# Reading a minibinder interface, side chain by side chain

The target is a DUF1566 domain-containing protein from a Myxococcales bacterium. Its binding site combines several strands with neighboring loops, offering both nonpolar surfaces and groups that can form hydrogen bonds. The binder is a 64-residue helical miniprotein.

Target sequence: MTRRAATAAALLLLPGLVRADAPTGQYEAYLSTQITISDAKTHLQWTRAVPAGQQSLSQIVCSTRLPSVRELATLLDNEPATVYDDKGLPQRIYIDTNAFPGTPRGNFWTSTATPEGKVFVVNFGTGEISLVDPAVTKAHVRCVVNY

Starting binder: QEHEVKKKYLSAGLEFDYLVSEYKQASSSDTERKKRLKKEIEEAKKAIKRLKEELEEIRRERQQ

The binder meets the target through its first helix. Binder residues L10, S11 and L14 lie mainly over the strands, while the stretch from D17 to Q25 faces the loops around target P51 and V61. Each variant is built from, and compared with, the best design so far, called the working design. Every structure and binding outcome here is computed, and none is measured.

## 1. D17I

In the D17I variant, the predicted interaction with the target is greatly weakened. Binder D17 rests against target C62, S63 and C143, and hydrogen bonds to both the backbone and side chains of S63 and T64. With isoleucine, no reliable bound arrangement emerges. Its hydrocarbon side chain cannot accept hydrogen bonds, which probably leaves this polar loop without a partner. D17 stays.

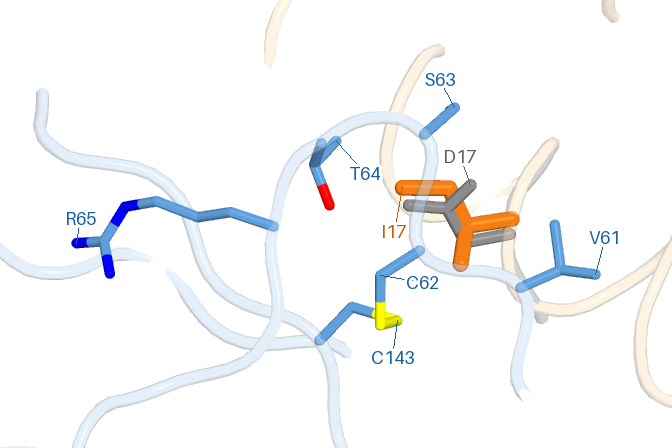
D17I overlaid on the earlier design's pose near target S63 and T64, with the old side chain gray, the new one orange and target residues blue. These views use one predicted model apiece and draw its polar contacts as dashes; the text follows the consensus of the predictions, so the two can differ.

## 2. L10V

Following L10V, the complex shows severely impaired binding in the prediction. Binder L10 lies against target V145 and Y147, whereas the valine variant cannot be placed with confidence. Valine is still nonpolar, but it is shorter, branches closer to the backbone and is less comfortable in a helix, so reach or shape may be the problem. The change is dropped.

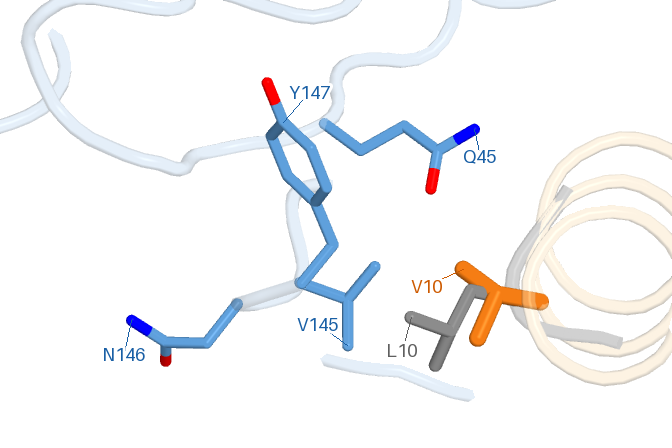
Binder change L10V beside target V145, N146 and Y147.

## 3. S11K+S21A

S11K+S21A: a much worse predicted binder. In the working design, binder S11 hydrogen bonds to target T36, and binder S21 touches target P51. The variant has no dependable pose. A long lysine might crowd the strand, and alanine gives up a hydroxyl, but the effects cannot be separated. Neither change is kept.

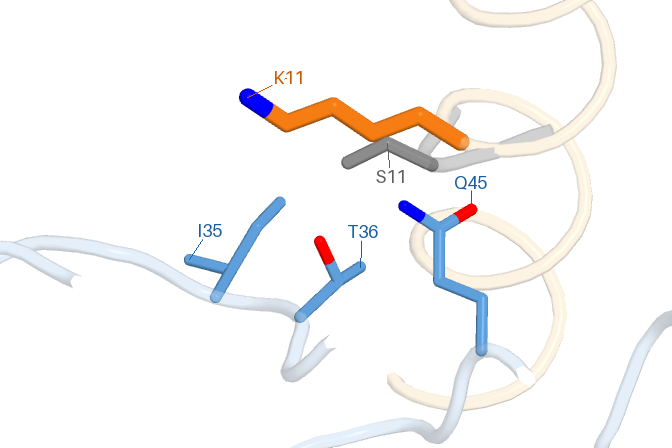
Binder change S11K near target I35, T36 and Q45.

## 4. K6R+L10R

Per the model, K6R+L10R probably lowers affinity for the target. Binder K6 has no consistent target contact, while L10 covers target V145 and Y147. How the variant would sit is uncertain. A long, charged arginine may fit poorly in leucine's place, although a contribution from K6R cannot be excluded. The starting sequence remains the working design.

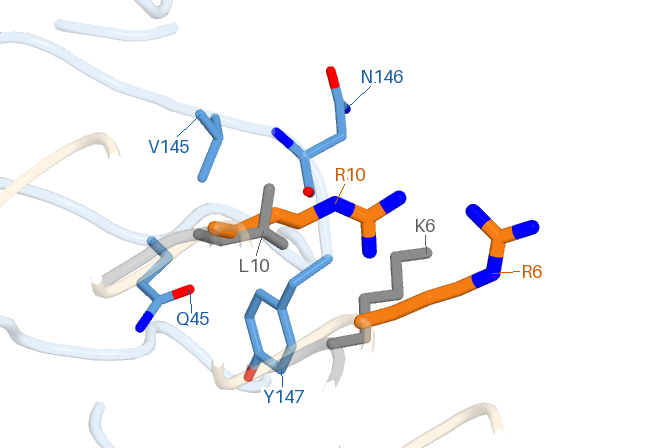
Binder changes K6R+L10R, with target Q45, V145 and Y147.

## 5. S21N

Think of S21N as a large upgrade to predicted binding. Binder N21 keeps serine's contact with target P51, and also reaches target V61 and hydrogen bonds to its backbone. The longer amide side chain appears well suited to spanning these loops.

Nearby, binder E22 gains a hydrogen bond to the backbone of target A52, while binder Q25 loses its hydrogen bond and packing with target G53. S21N joins the working design.

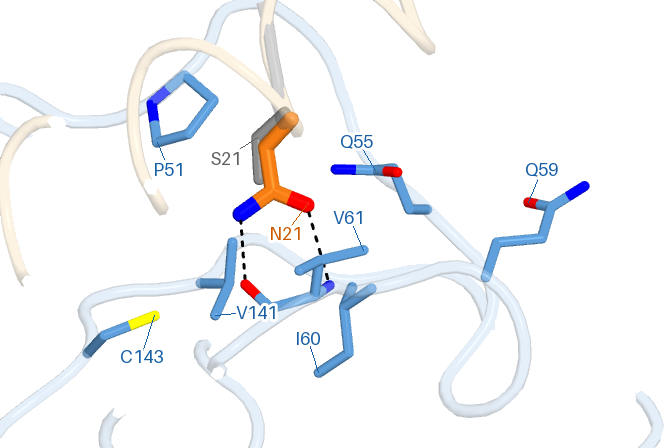
Binder change S21N among target P51, Q55 and V61.

## 6. L14R+E22D

The L14R+E22D variant, set against the working design, is predicted to be a far weaker binder. Binder L14 nestles among target T36, Q45, W46, T47, T64, C143, V144 and V145, while binder E22 touches target P51 and bonds to the A52 backbone. The variant finds no convincing placement. Burying arginine's charge could be costly, and the shorter aspartate may fall short of the loop, but neither is tested alone. Both are discarded.

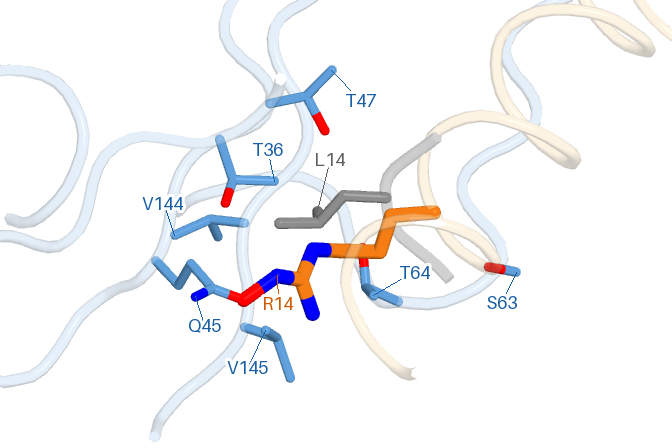
Binder change L14R among target T36, Q45, T47, T64 and V145.

## 7. Q25L

In the Q25L variant, the modelled interaction with the target is strengthened. Binder Q25, having lost its hydrogen bond when N21 arrived, touches only target Q55. Leucine keeps that contact and adds target P51 and G53. A compact nonpolar side chain plausibly suits the proline ring and adjoining loop better than an amide with no bonding partner there. The working design now carries S21N+Q25L.

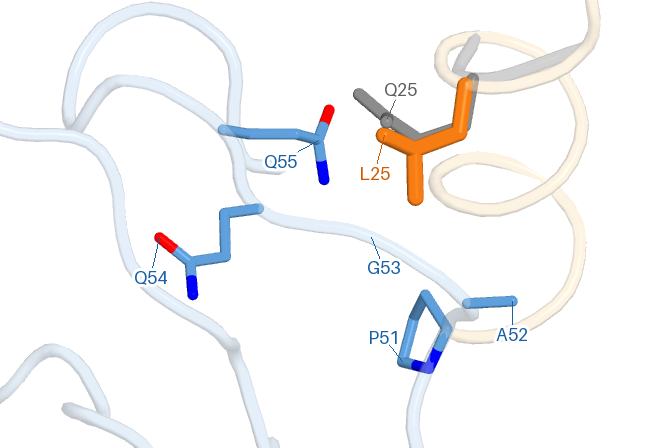
Binder change Q25L beside target P51, G53 and Q55.

## 8. I48V

Following I48V, the complex shows essentially unchanged predicted binding. This position lies on the binder's second helix, and neither side chain makes lasting contact with the target. Trimming a methyl group away from the interface seems to matter little. The working design keeps I48.

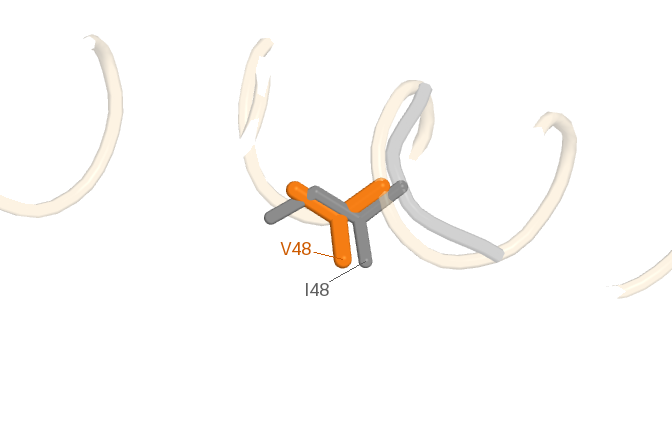
Binder change I48V, with no target residue close enough to be drawn.

## 9. K7T

K7T: little or no change in computed binding. Binder K7 forms a salt bridge with target E28 and leans on target Y147, whereas threonine only grazes target Q45. The salt bridge therefore seems to contribute little, as is common for charge pairs exposed to water. The change is not adopted.

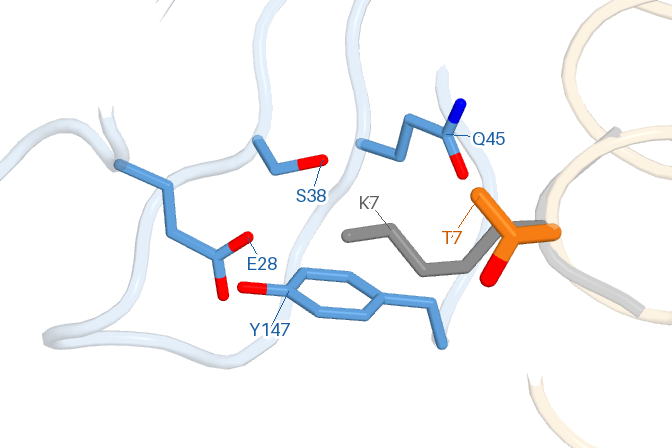
Binder change K7T with target E28, Q45 and Y147.

## 10. Y18T

Per the model, Y18T probably reduces affinity for the target. Binder Y18 spreads across target T47, A49, V50 and P51, a surface that threonine merely brushes. Its neighbors are affected too: binder N21 loses its P51 contact and a hydrogen bond it makes to target Q55 in the working design, and binder E22 loses its bond to target A52. The broad ring may both cover this patch and steady nearby contacts. Y18 stays.

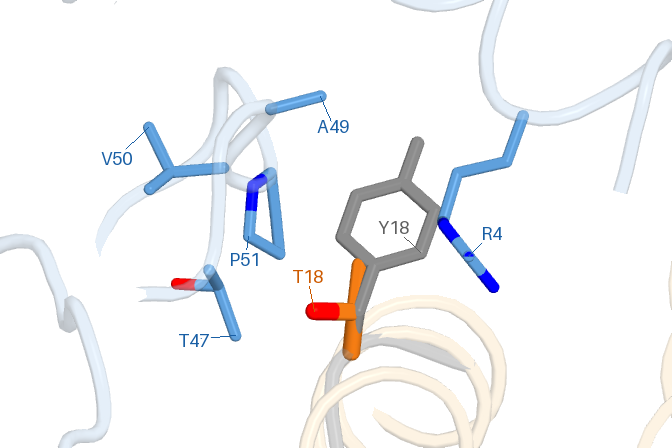
Binder change Y18T beside target T47, A49, V50 and P51.

## 11. V20T

Think of V20T as a roughly neutral change for predicted binding. Both side chains rest against target V61. Threonine has nearly valine's shape, with a hydroxyl in place of a methyl, which suggests that this contact tolerates some polarity. With no clear gain, V20 is retained.

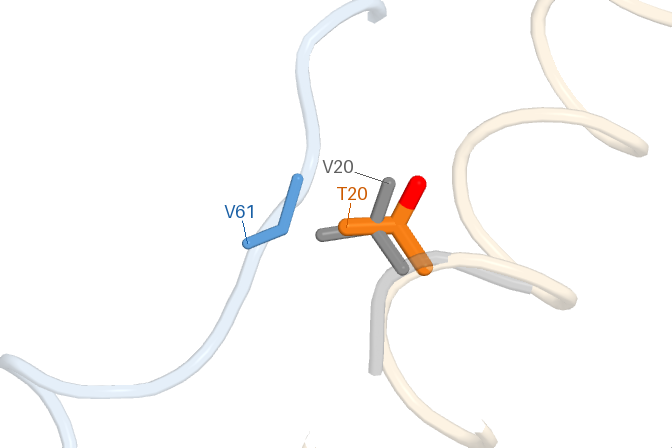
Binder change V20T next to target V61.

## 12. L25Y

The L25Y variant, set against the working design, is expected to be a weaker binder. Tyrosine keeps leucine's contacts with target G53 and Q55 but trades P51 for A52. Binder N21 also switches from its side chain to its backbone to hydrogen bond with target Q55. The larger ring may be unable to settle against the proline as leucine does. L25 remains.

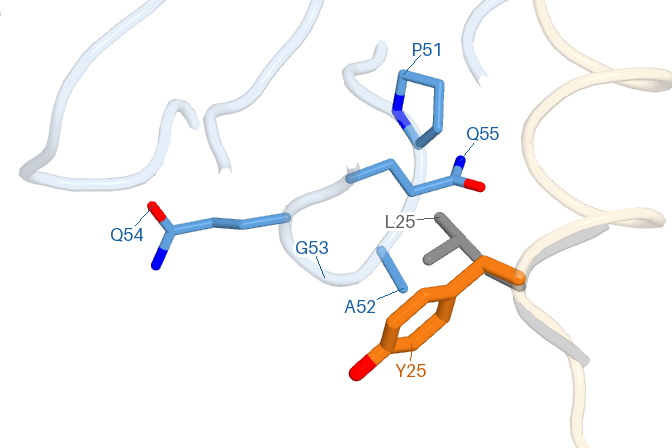
Binder change L25Y along target P51, A52, G53 and Q55.

## 13. N21G

In the N21G variant, the computed interaction with the target is sharply weakened. Binder N21 contacts target P51 and V61 and hydrogen bonds to Q55 and the V61 backbone. Glycine retains only a faint touch on P51. Binder V20 also loses target V61, although binder F16 gains contact with target S63. Removing the bridge between the loops is the likely cost, and glycine may loosen the helix as well. N21 is kept.

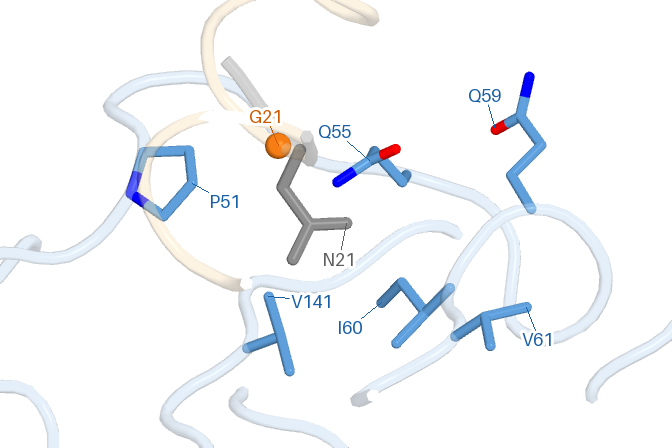
Binder change N21G near target P51, Q55 and V61.

## 14. K7H+L10N

Following K7H+L10N, the complex shows improved binding in the model. The salt bridge to target E28 and the contacts with target Y147 give way to a polar network. Binder H7 hydrogen bonds to target S38 and lies against target Q45, bonding to it through both side chain and backbone. Binder N10 keeps the contact with target V145, touches and bonds to Q45, and bonds to the backbone of target N146.

Asparagine resembles leucine in length and branching, which may explain why it is accommodated where valine is not. Neither change is tested alone, so the credit belongs to the pair, and both enter the working design.

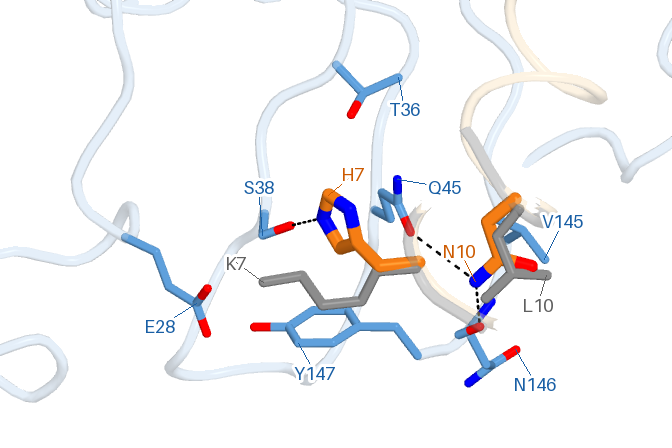
Binder changes K7H+L10N with target S38, Q45, V145 and N146.

## 15. L14F

L14F: a worse binder, by prediction. Phenylalanine touches the same target residues as leucine, so its own contacts do not explain the result. Elsewhere, binder S11 gains contact with target I35, and binder N21 with target Q55. However, binder H7 loses its bond to target S38, along with its packing and backbone bond to target Q45. The bulkier ring may shift the helix enough to disturb that network. L14 stays.

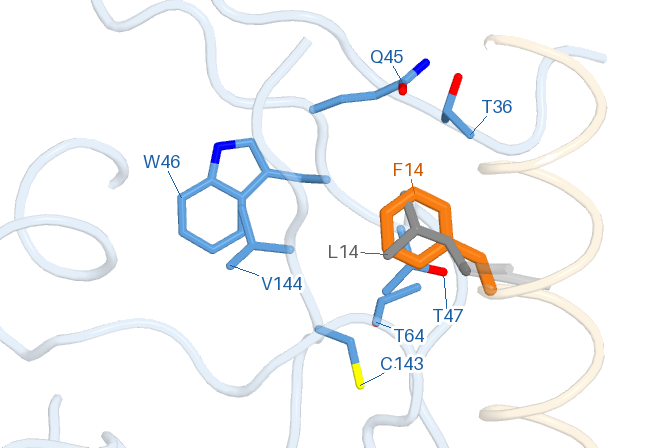
Binder change L14F among target T36, Q45, W46, T47 and T64.

## 16. L14I+D17F

Per the model, L14I+D17F probably lowers affinity by a wide margin. It alters both binder L14, seated against the strands, and binder D17, bonded to target S63 and T64, and no trustworthy pose results. Phenylalanine cannot replace aspartate's hydrogen bonds, echoing D17I, but isoleucine's different branching could also contribute. Neither change is carried forward.

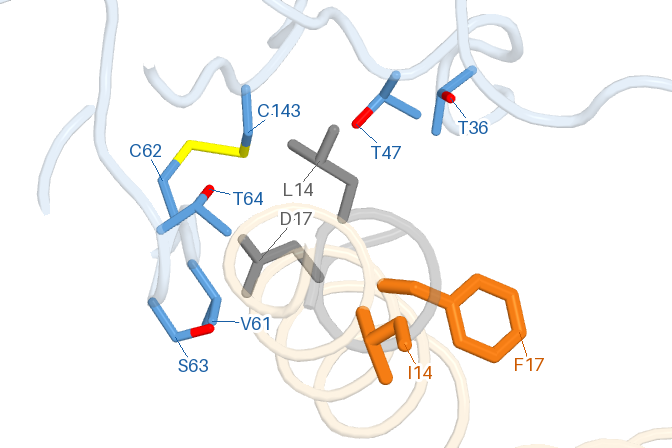
L14I+D17F overlaid on the earlier design's pose near target T36, T47, S63 and T64.

## The resulting design

The best design overall is variant 14, which carries K7H+L10N+S21N+Q25L. It is predicted to bind far better than the starting design, and its interface is modelled with confidence.

Final binder: QEHEVKHKYNSAGLEFDYLVNEYKLASSSDTERKKRLKKEIEEAKKAIKRLKEELEEIRRERQQ

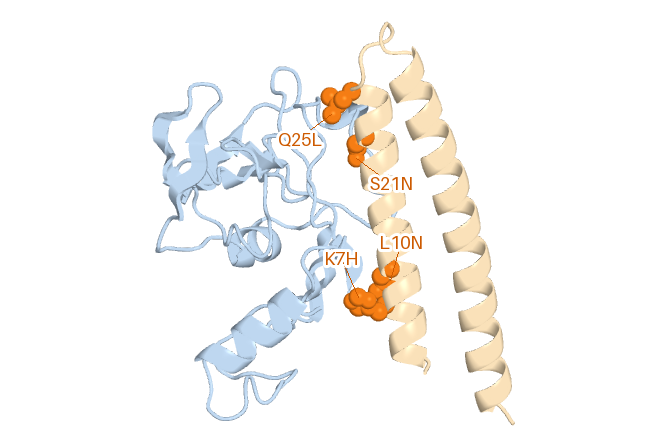
The whole final complex, with the target pale blue, the binder pale orange and side chains that differ from the start as orange spheres.

## What this target wants from a binder

The predictions favor a helix centered on leucine at binder position 14, aspartate at 17 and tyrosine at 18. These respectively fill the pocket against the strands, hydrogen bond to target S63 and T64, and cover target A49 through P51.

At one end, they favor asparagine at 21 to reach the backbone of target V61, and leucine at 25 to lie against target P51. At the other, histidine at 7 and asparagine at 10 together engage the region around target Q45. Binder positions 20 and 48 tolerate the conservative changes tried.

The same predictions argue against a nonpolar residue at 17, valine at 10, much smaller side chains at 18 or 21, and aromatic rings in place of leucine at 14 or 25. Arginine at 10 or 14, isoleucine at 14 and lysine at 11 also look risky, though each appears only alongside another change.